Designing a nanobody against an ArsR family transcriptional regulator

The target was an ArsR family transcriptional regulator from the FCB group.

Target sequence: MNNSIIEEYKLHANLMKALSHTTRLFIVNELAITPRCVNDLTKMVDVDISTMSKHLSILKNADIVCGKKQGNKIYYELKMKCVLDFFNCANKIIKTK

Starting nanobody, numbered sequentially along the chain: EVQLVESGGGLVQPGGSLRLSCAASGRTISSYRMGWYRQAPGKGRELVAGILQYNDYTGYADSVKGRFTISRDNAKNTLYLQMNSLRPEDTAVYYCAFYDFDPNRGSGSDYEYWGQGTLVTVSS

Predicted complex (target, then binder):
Amino acid sequence: MNNSIIEEYKLHANLMKALSHTTRLFIVNELAITPRCVNDLTKMVDVDISTMSKHLSILKNADIVCGKKQGNKIYYELKMKCVLDFFNCANKIIKTK
Amino acid sequence: EVQLVESGGGLVQPGGSLRLSCAASGRTISSYRMGWYRQAPGKGRELVAGILQYNDYTGYADSVKGRFTISRDNAKNTLYLQMNSLRPEDTAVYYCAFYDFDPNRGSGSDYEYWGQGTLVTVSS
């Protein structure tokens, strides 16, 4: 494999790692509907604020979500909306029985 | 050709209920993220409720949570908004919309399709 192909696959692998957690998939689904701050998301999931902040950082570093400061809070929103199209495709295959 | 047609709006007293419908044609709605939005006089358009295509996950604006319910009937290709415990501040034109991403349209731009809207008036 040449170096540019390896670097591209590393980028895609990191994206998949960021999505490979049930809590982070929940966050993606909620942020696809409306922006939320850390406190909002913590109320929806039974984890503490530091754990939620870590999940959001993982998603942000993978460019899946972005943060926007609004007053003294950071509101997150889904940046990579096409992730949902991937799961739509996957579900058509996996859930067909 | 995509068409979204909202219906079910009207005049209702505070505390009353309405059910909005959005009949879609030209697309199978189960393949798309969909939502209800509203626009009150002199205000911007705001999200009311959304439903995701692949798992029917629903989300709501804080102002309507617990009072409004979004659902869809894939067999009828129709999106619904059940509105209970209506308040004067719910008065608005309500729109249904869906998001259609097409990677073949270049830079990965998002696309939204909107209906004409249906007026809901909650009169005190």

Nothing was tested in the laboratory, and all structures and effects on binding are computed predictions.

The first variant changed the nanobody's CDR2: G to A at position 50, Q to L at 53 and G to P at 59. The starting design had no reliable placement on the target, so the old residues had no assignable contacts. The mutations were predicted to weaken binding. The variant also lacked a reliable placement, leaving the result unexplained.

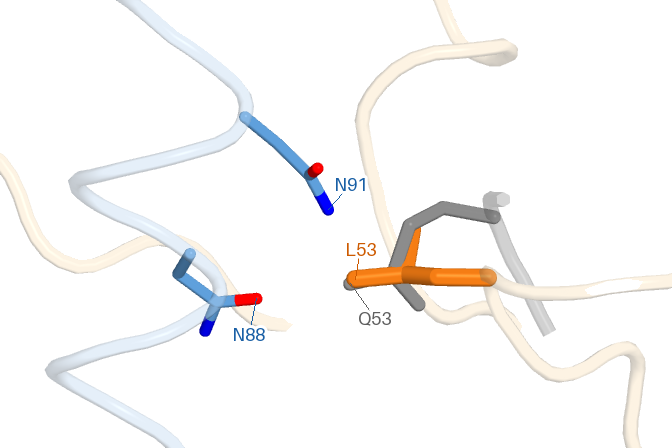
Q to L at position 53 near target N88 and N91, designs superimposed, with the old side chain gray, the new one orange and target residues blue. In every panel, a dashed line is a polar contact in that particular model; the discussion ignores those that don't recur across predictions.

Again from the starting design came S to N at position 31 in CDR1, with Y to F at 54 and Y to M at 57 in CDR2. Predicted binding weakened. Both tyrosine hydroxyls were gone, but no dependable complex emerged to show whether that mattered.

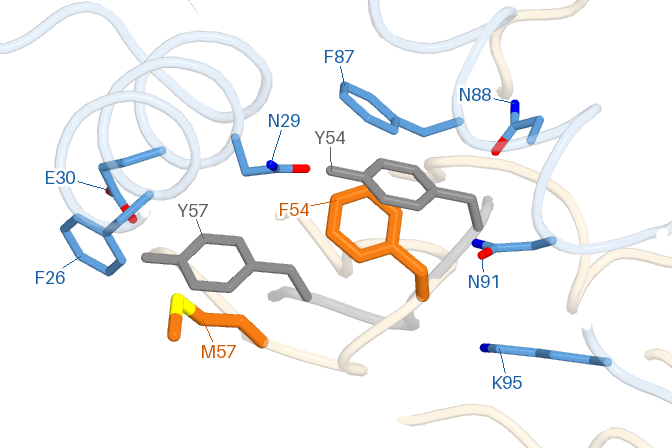
Y to F at position 54 and Y to M at 57, with target residues including F26, N29, E30 and F87.

The third variant paired Y to G at position 54 with F to Y at 101 in CDR3. This too was predicted to weaken binding, and its placement remained uncertain.

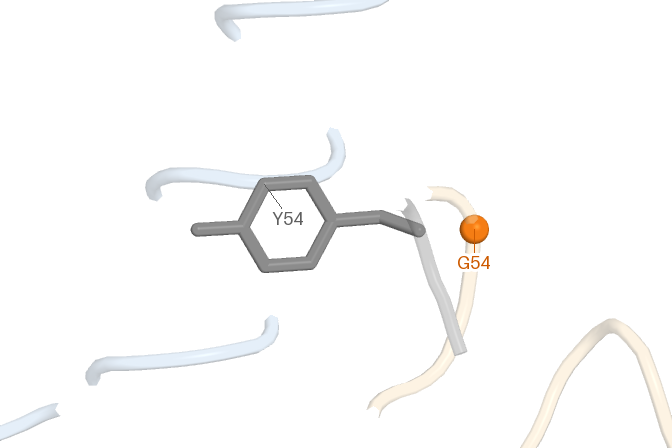
Y to G at position 54, designs superimposed, with no target residue near enough to draw.

F to Y at position 101 was next combined with Y to H at 57, still in the starting design. The pair was predicted to strengthen binding and became the best design so far. In a now credible complex, nanobody H57 lay against target F26, N29 and E30 and hydrogen-bonded to E30, while Y101 rested on target C82. Rings with polar groups plausibly suited this mixed surface, though neither mutation could be credited alone.

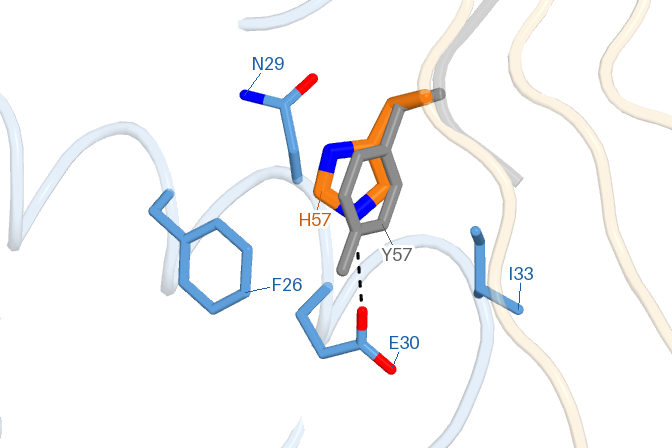
Y to H at position 57, with target F26, N29, E30 and I33.

To that design were added R to L at position 33 in CDR1 and P to R at 103 in CDR3. Nanobody R33 had sat near the likewise positive target K81, and P103 had made no lasting contact. The variant was predicted to strengthen binding greatly, and both mutations were kept. Nanobody L33 packed against target I33, and R103 formed a salt bridge with target D85. Nanobody Y32 also settled against target K81, whose backbone gained a hydrogen bond with Y101. Relieved repulsion, hydrophobic packing and the new charge pair probably shared the benefit.

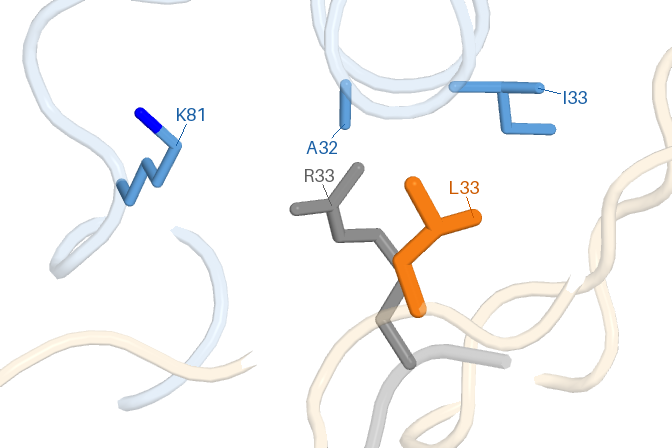
R to L at position 33, with target A32, I33 and K81.

The sixth variant made L to V at position 33, H to Y at 57 and R to S at 105 in CDR3. Nanobody L33 had touched target I33, H57 had contacted F26, N29 and E30, and R105 had no regular partner. Binding was predicted to weaken sharply. Y57 kept the hydrogen bond to target E30, but V33 only grazed target A32 and L84. Despite gains elsewhere, nanobody Y32, L52 and N55 lost contacts, suggesting that the shorter valine let the interface shift.

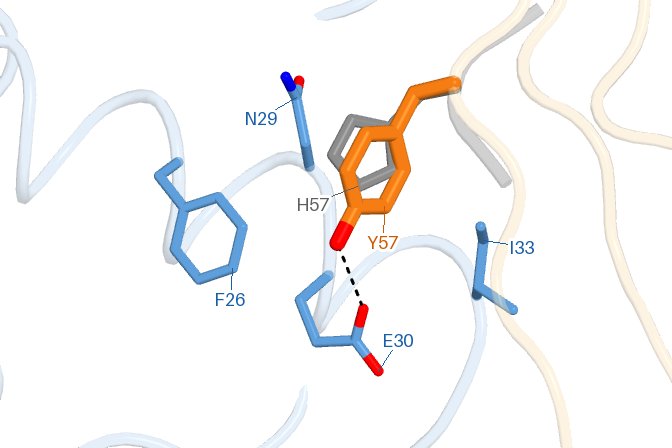
H to Y at position 57, with target F26, N29, E30 and I33.

Next came L to F at position 52 in CDR2 and D to N at 110 in CDR3. Nanobody L52 had nestled against target N29, A32 and I33, and D110 had formed a salt bridge with K81. The pair was predicted to weaken binding severely, and no reliable complex remained. Crowding by the ring, loss of the charge pair, or both may have been responsible.

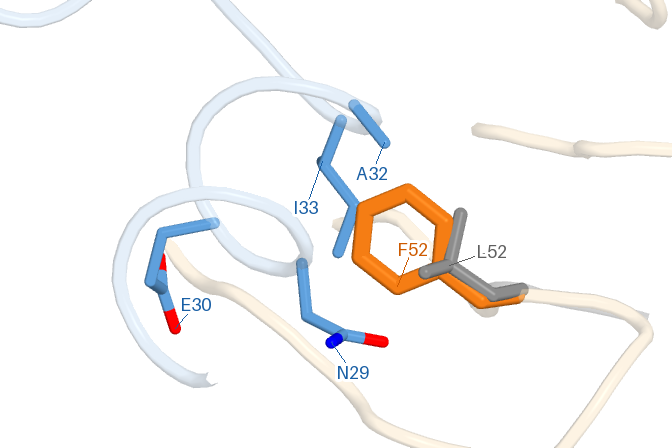
L to F at position 52, superimposed on the earlier complex, with target N29, E30, A32 and I33.

Another variant combined Y to R at position 32 in CDR1, L to M at 52 and G to L at 59. Nanobody Y32 had leaned on target K81, L52 on N29, A32 and I33, and G59 had brushed E30, I33 and R36. Predicted binding weakened greatly, and the placement became uncertain. Arginine may have repelled K81, and leucine may have needed room that glycine had left free.

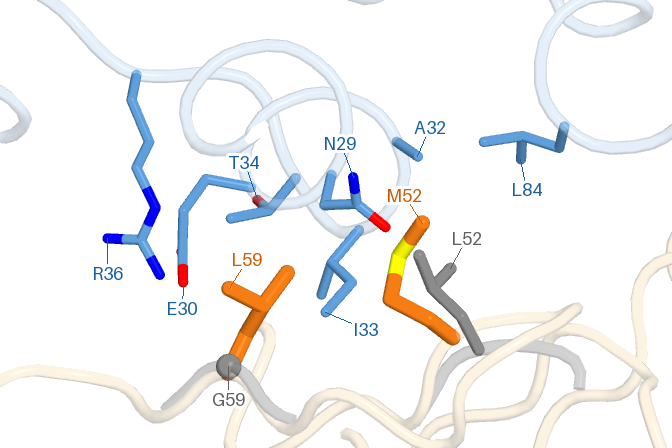
L to M at position 52 and G to L at 59, superimposed on the earlier complex, with target residues including N29, A32, I33 and R36.

G to T at position 50 was tried with Y to R at 101. Nanobody G50 had skimmed target I33, while Y101 had packed against K81 and C82 and hydrogen-bonded to their backbone and to D85. These mutations were predicted to weaken binding substantially. No trustworthy complex was found, perhaps because arginine replaced a well-anchored ring with a positive charge beside K81.

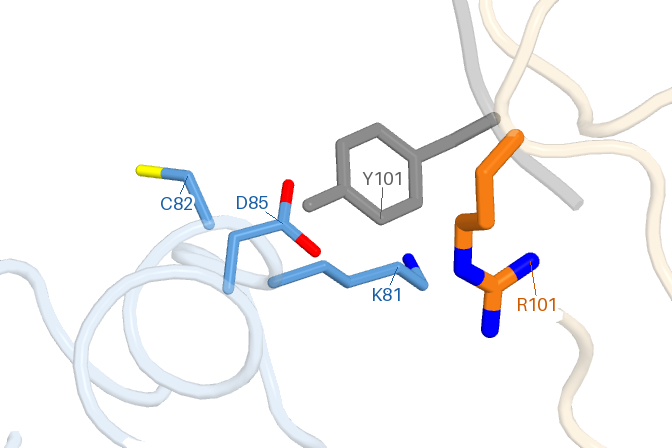
Y to R at position 101, superimposed on the earlier complex, with target K81, C82 and D85.

The tenth variant carried L to I at position 33 and Y to M at 101, replacing the residues that met target I33 and target K81, C82 and D85, respectively. It was predicted to weaken binding markedly. The new isoleucine only brushed target A32 and K81, and M101 touched just K81. Nanobody Y32 left K81, and R103 lost its salt bridge. Hydrophobicity alone seemed insufficient: isoleucine branches closer to the backbone than leucine, and methionine lacks tyrosine's ring and hydroxyl.

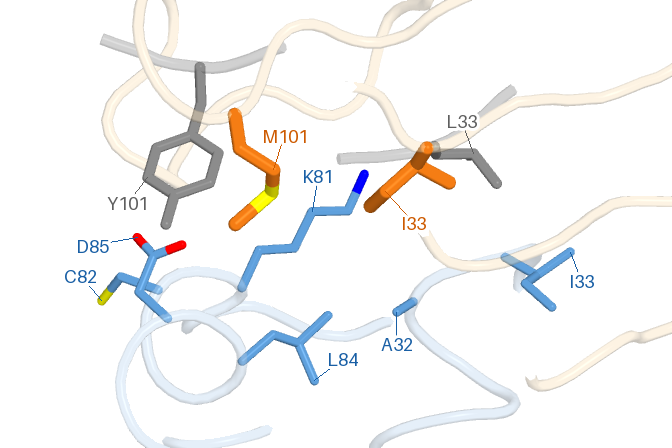
L to I at position 33 and Y to M at 101, with target A32, I33, K81, C82, L84 and D85.

G to E at position 50, L to N at 52 and G to R at 59 then altered three residues bordering target I33, the leucine closely and the glycines lightly. A large weakening of binding was predicted, with no credible complex. Polar and charged groups probably suited this hydrophobic spot poorly.

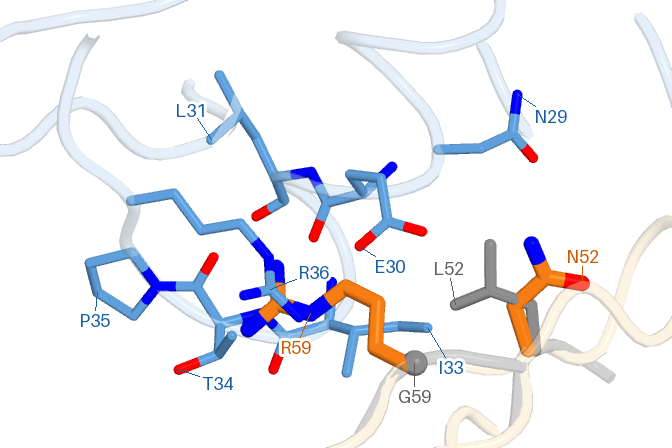
L to N at position 52 and G to R at 59, superimposed on the earlier complex, with target residues including N29, E30, I33 and R36.

The twelfth variant made D to G at position 56 in CDR2, with G to P at 106 and S to P at 109 in CDR3. None of the old residues had touched the target consistently. The set was predicted to strengthen binding and became the best design so far. Of the new residues, only P106 reached the target, grazing K79. Nanobody Y101 gained packing against target D85 but lost its hydrogen bond to the K81 backbone. These contacts hardly explained the gain, although the prolines may have stiffened CDR3 in a useful shape.

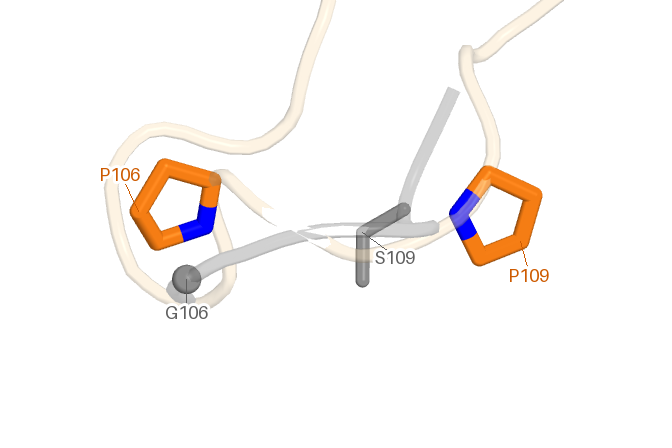
G to P at position 106 and S to P at 109, with no target residue near enough to draw.

On this background, H to Y at position 57 and R to S at 105 were tried again. Nanobody H57 still contacted target F26, N29 and E30, and R105 remained unpartnered. Predicted binding was essentially unchanged, and the mutations were not kept. Y57 preserved the hydrogen bond to E30 and also reached target I33. This pointed to valine as the sixth variant's liability, although the backgrounds differed.

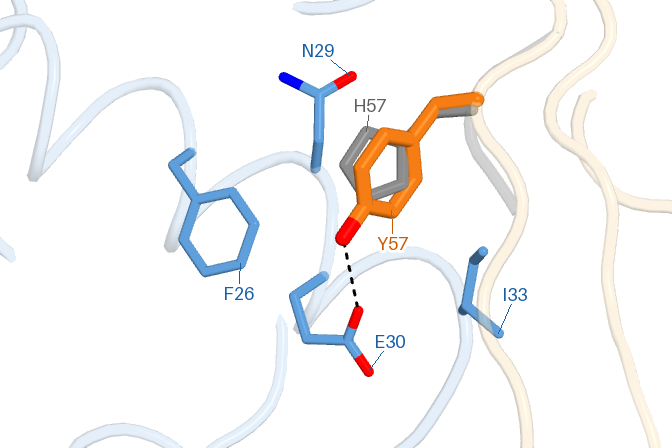
H to Y at position 57, shown beside target F26, N29, E30 and I33.

In CDR1, Y to F at position 32 accompanied L to Y at 33. Nanobody Y32 had rested on target K81 and L84, and L33 on target I33. The variant was predicted to weaken binding. Nanobody F32 retained only K81, while Y33 still met target I33. The lost L84 contact or a poorer fit of the bulky tyrosine could have been the cause.

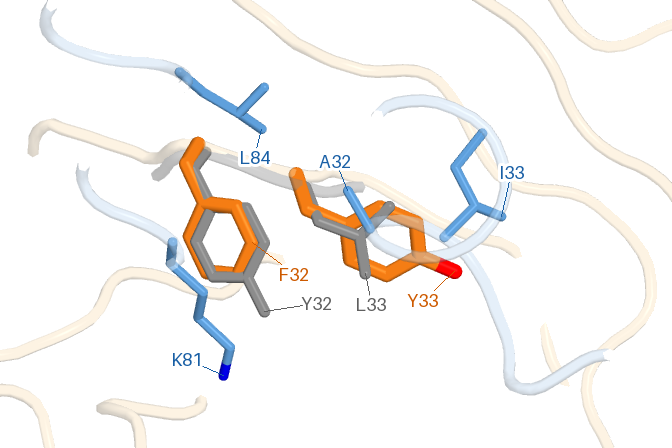
Y to F at position 32 and L to Y at 33, with target A32, I33, K81 and L84.

L to R at position 52 was paired with Y to I at 101. The leucine had covered target N29, A32 and I33, and the tyrosine K81, C82 and D85. Binding was predicted to weaken drastically, and no reliable placement survived. A charge on the hydrophobic patch and loss of the tyrosine's hydrogen bond to D85 were both plausible causes.

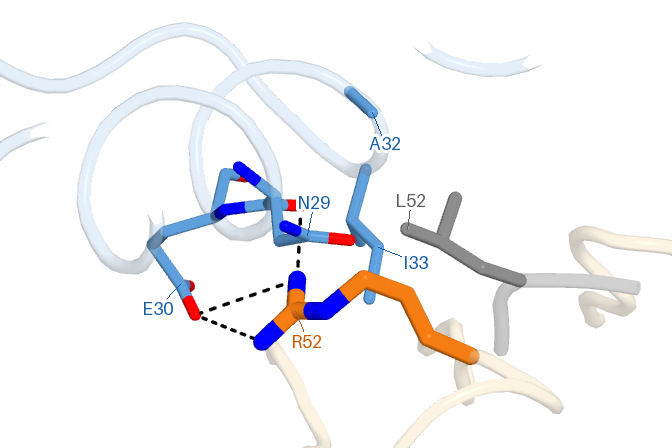
L to R at position 52, with target N29, E30, A32 and I33.

A further variant made G to S at position 56, H to F at 57 and N to S at 104 in CDR3. Of the old residues, only H57 had steadily engaged the target, at F26, N29 and E30. The combination was predicted to weaken binding greatly. Nanobody F57 packed much as tyrosine had but could not hydrogen-bond to target E30, and Y32, L33 and N55 of the nanobody lost contacts. Since histidine and tyrosine both supplied that bond, its absence was a likely contributor.

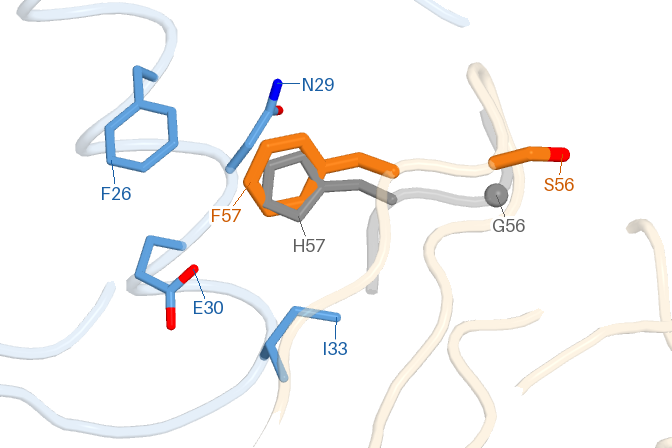
H to F at position 57 and G to S at 56, with target F26, N29, E30 and I33.

Y to P at position 32 was combined with L to F at 52, replacing side chains that lay against target K81 and L84 and target N29, A32 and I33, respectively. Predicted binding weakened steeply, leaving no dependable complex. Proline may have distorted CDR1, and phenylalanine may again have crowded its site.

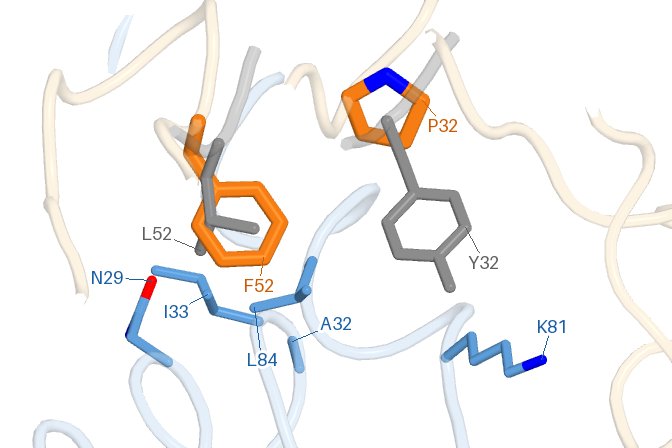
Y to P at position 32 and L to F at 52, with target N29, A32, I33, K81 and L84.

The best design overall was the twelfth variant, predicted to bind far more strongly than the starting nanobody and with a confidently modelled interface. It carried the new residues L33, G56, H57, Y101, R103, P106 and P109.

Final sequence: EVQLVESGGGLVQPGGSLRLSCAASGRTISSYLMGWYRQAPGKGRELVAGILQYNGHTGYADSVKGRFTISRDNAKNTLYLQMNSLRPEDTAVYYCAFYDYDRNRPSGPDYEYWGQGTLVTVSS

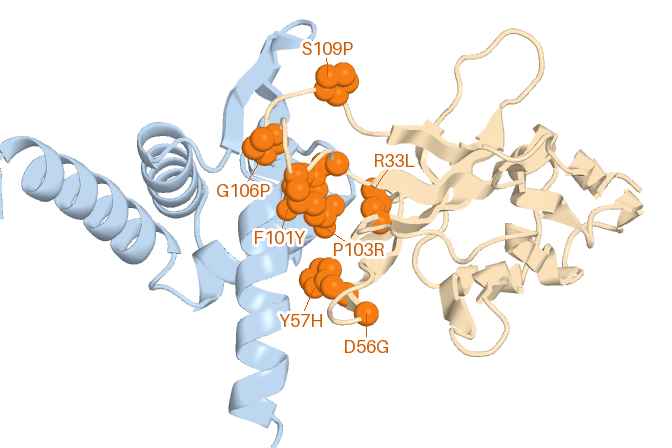
The whole final complex, with the target pale blue, the nanobody pale orange and side chains that differ from the start as orange spheres.

The predictions favored a nanobody that covered two largely helical patches of the target. Around target F26 to I33, they favored leucines at nanobody positions 33 and 52 for hydrophobic packing, and a hydrogen-bonding ring, histidine or tyrosine, at 57 facing E30. Nanobody Y54 and N55 hydrogen-bonded to target N29, with Y54 also reaching L84, F87 and N88. Around target K81 to D85, the predictions favored tyrosines at nanobody positions 32 and 101 and complementary charges, with R103 facing D85 and D110 facing K81. Prolines at 106 and 109, together with glycine at 56, seemed to help indirectly.

They disfavored positive charge near target K81, valine or isoleucine at nanobody position 33, phenylalanine at 57, replacement of Y32, L52 or Y101, and larger residues in place of G50 and G59. Because every variant combined mutations, these preferences for single positions remained inferences.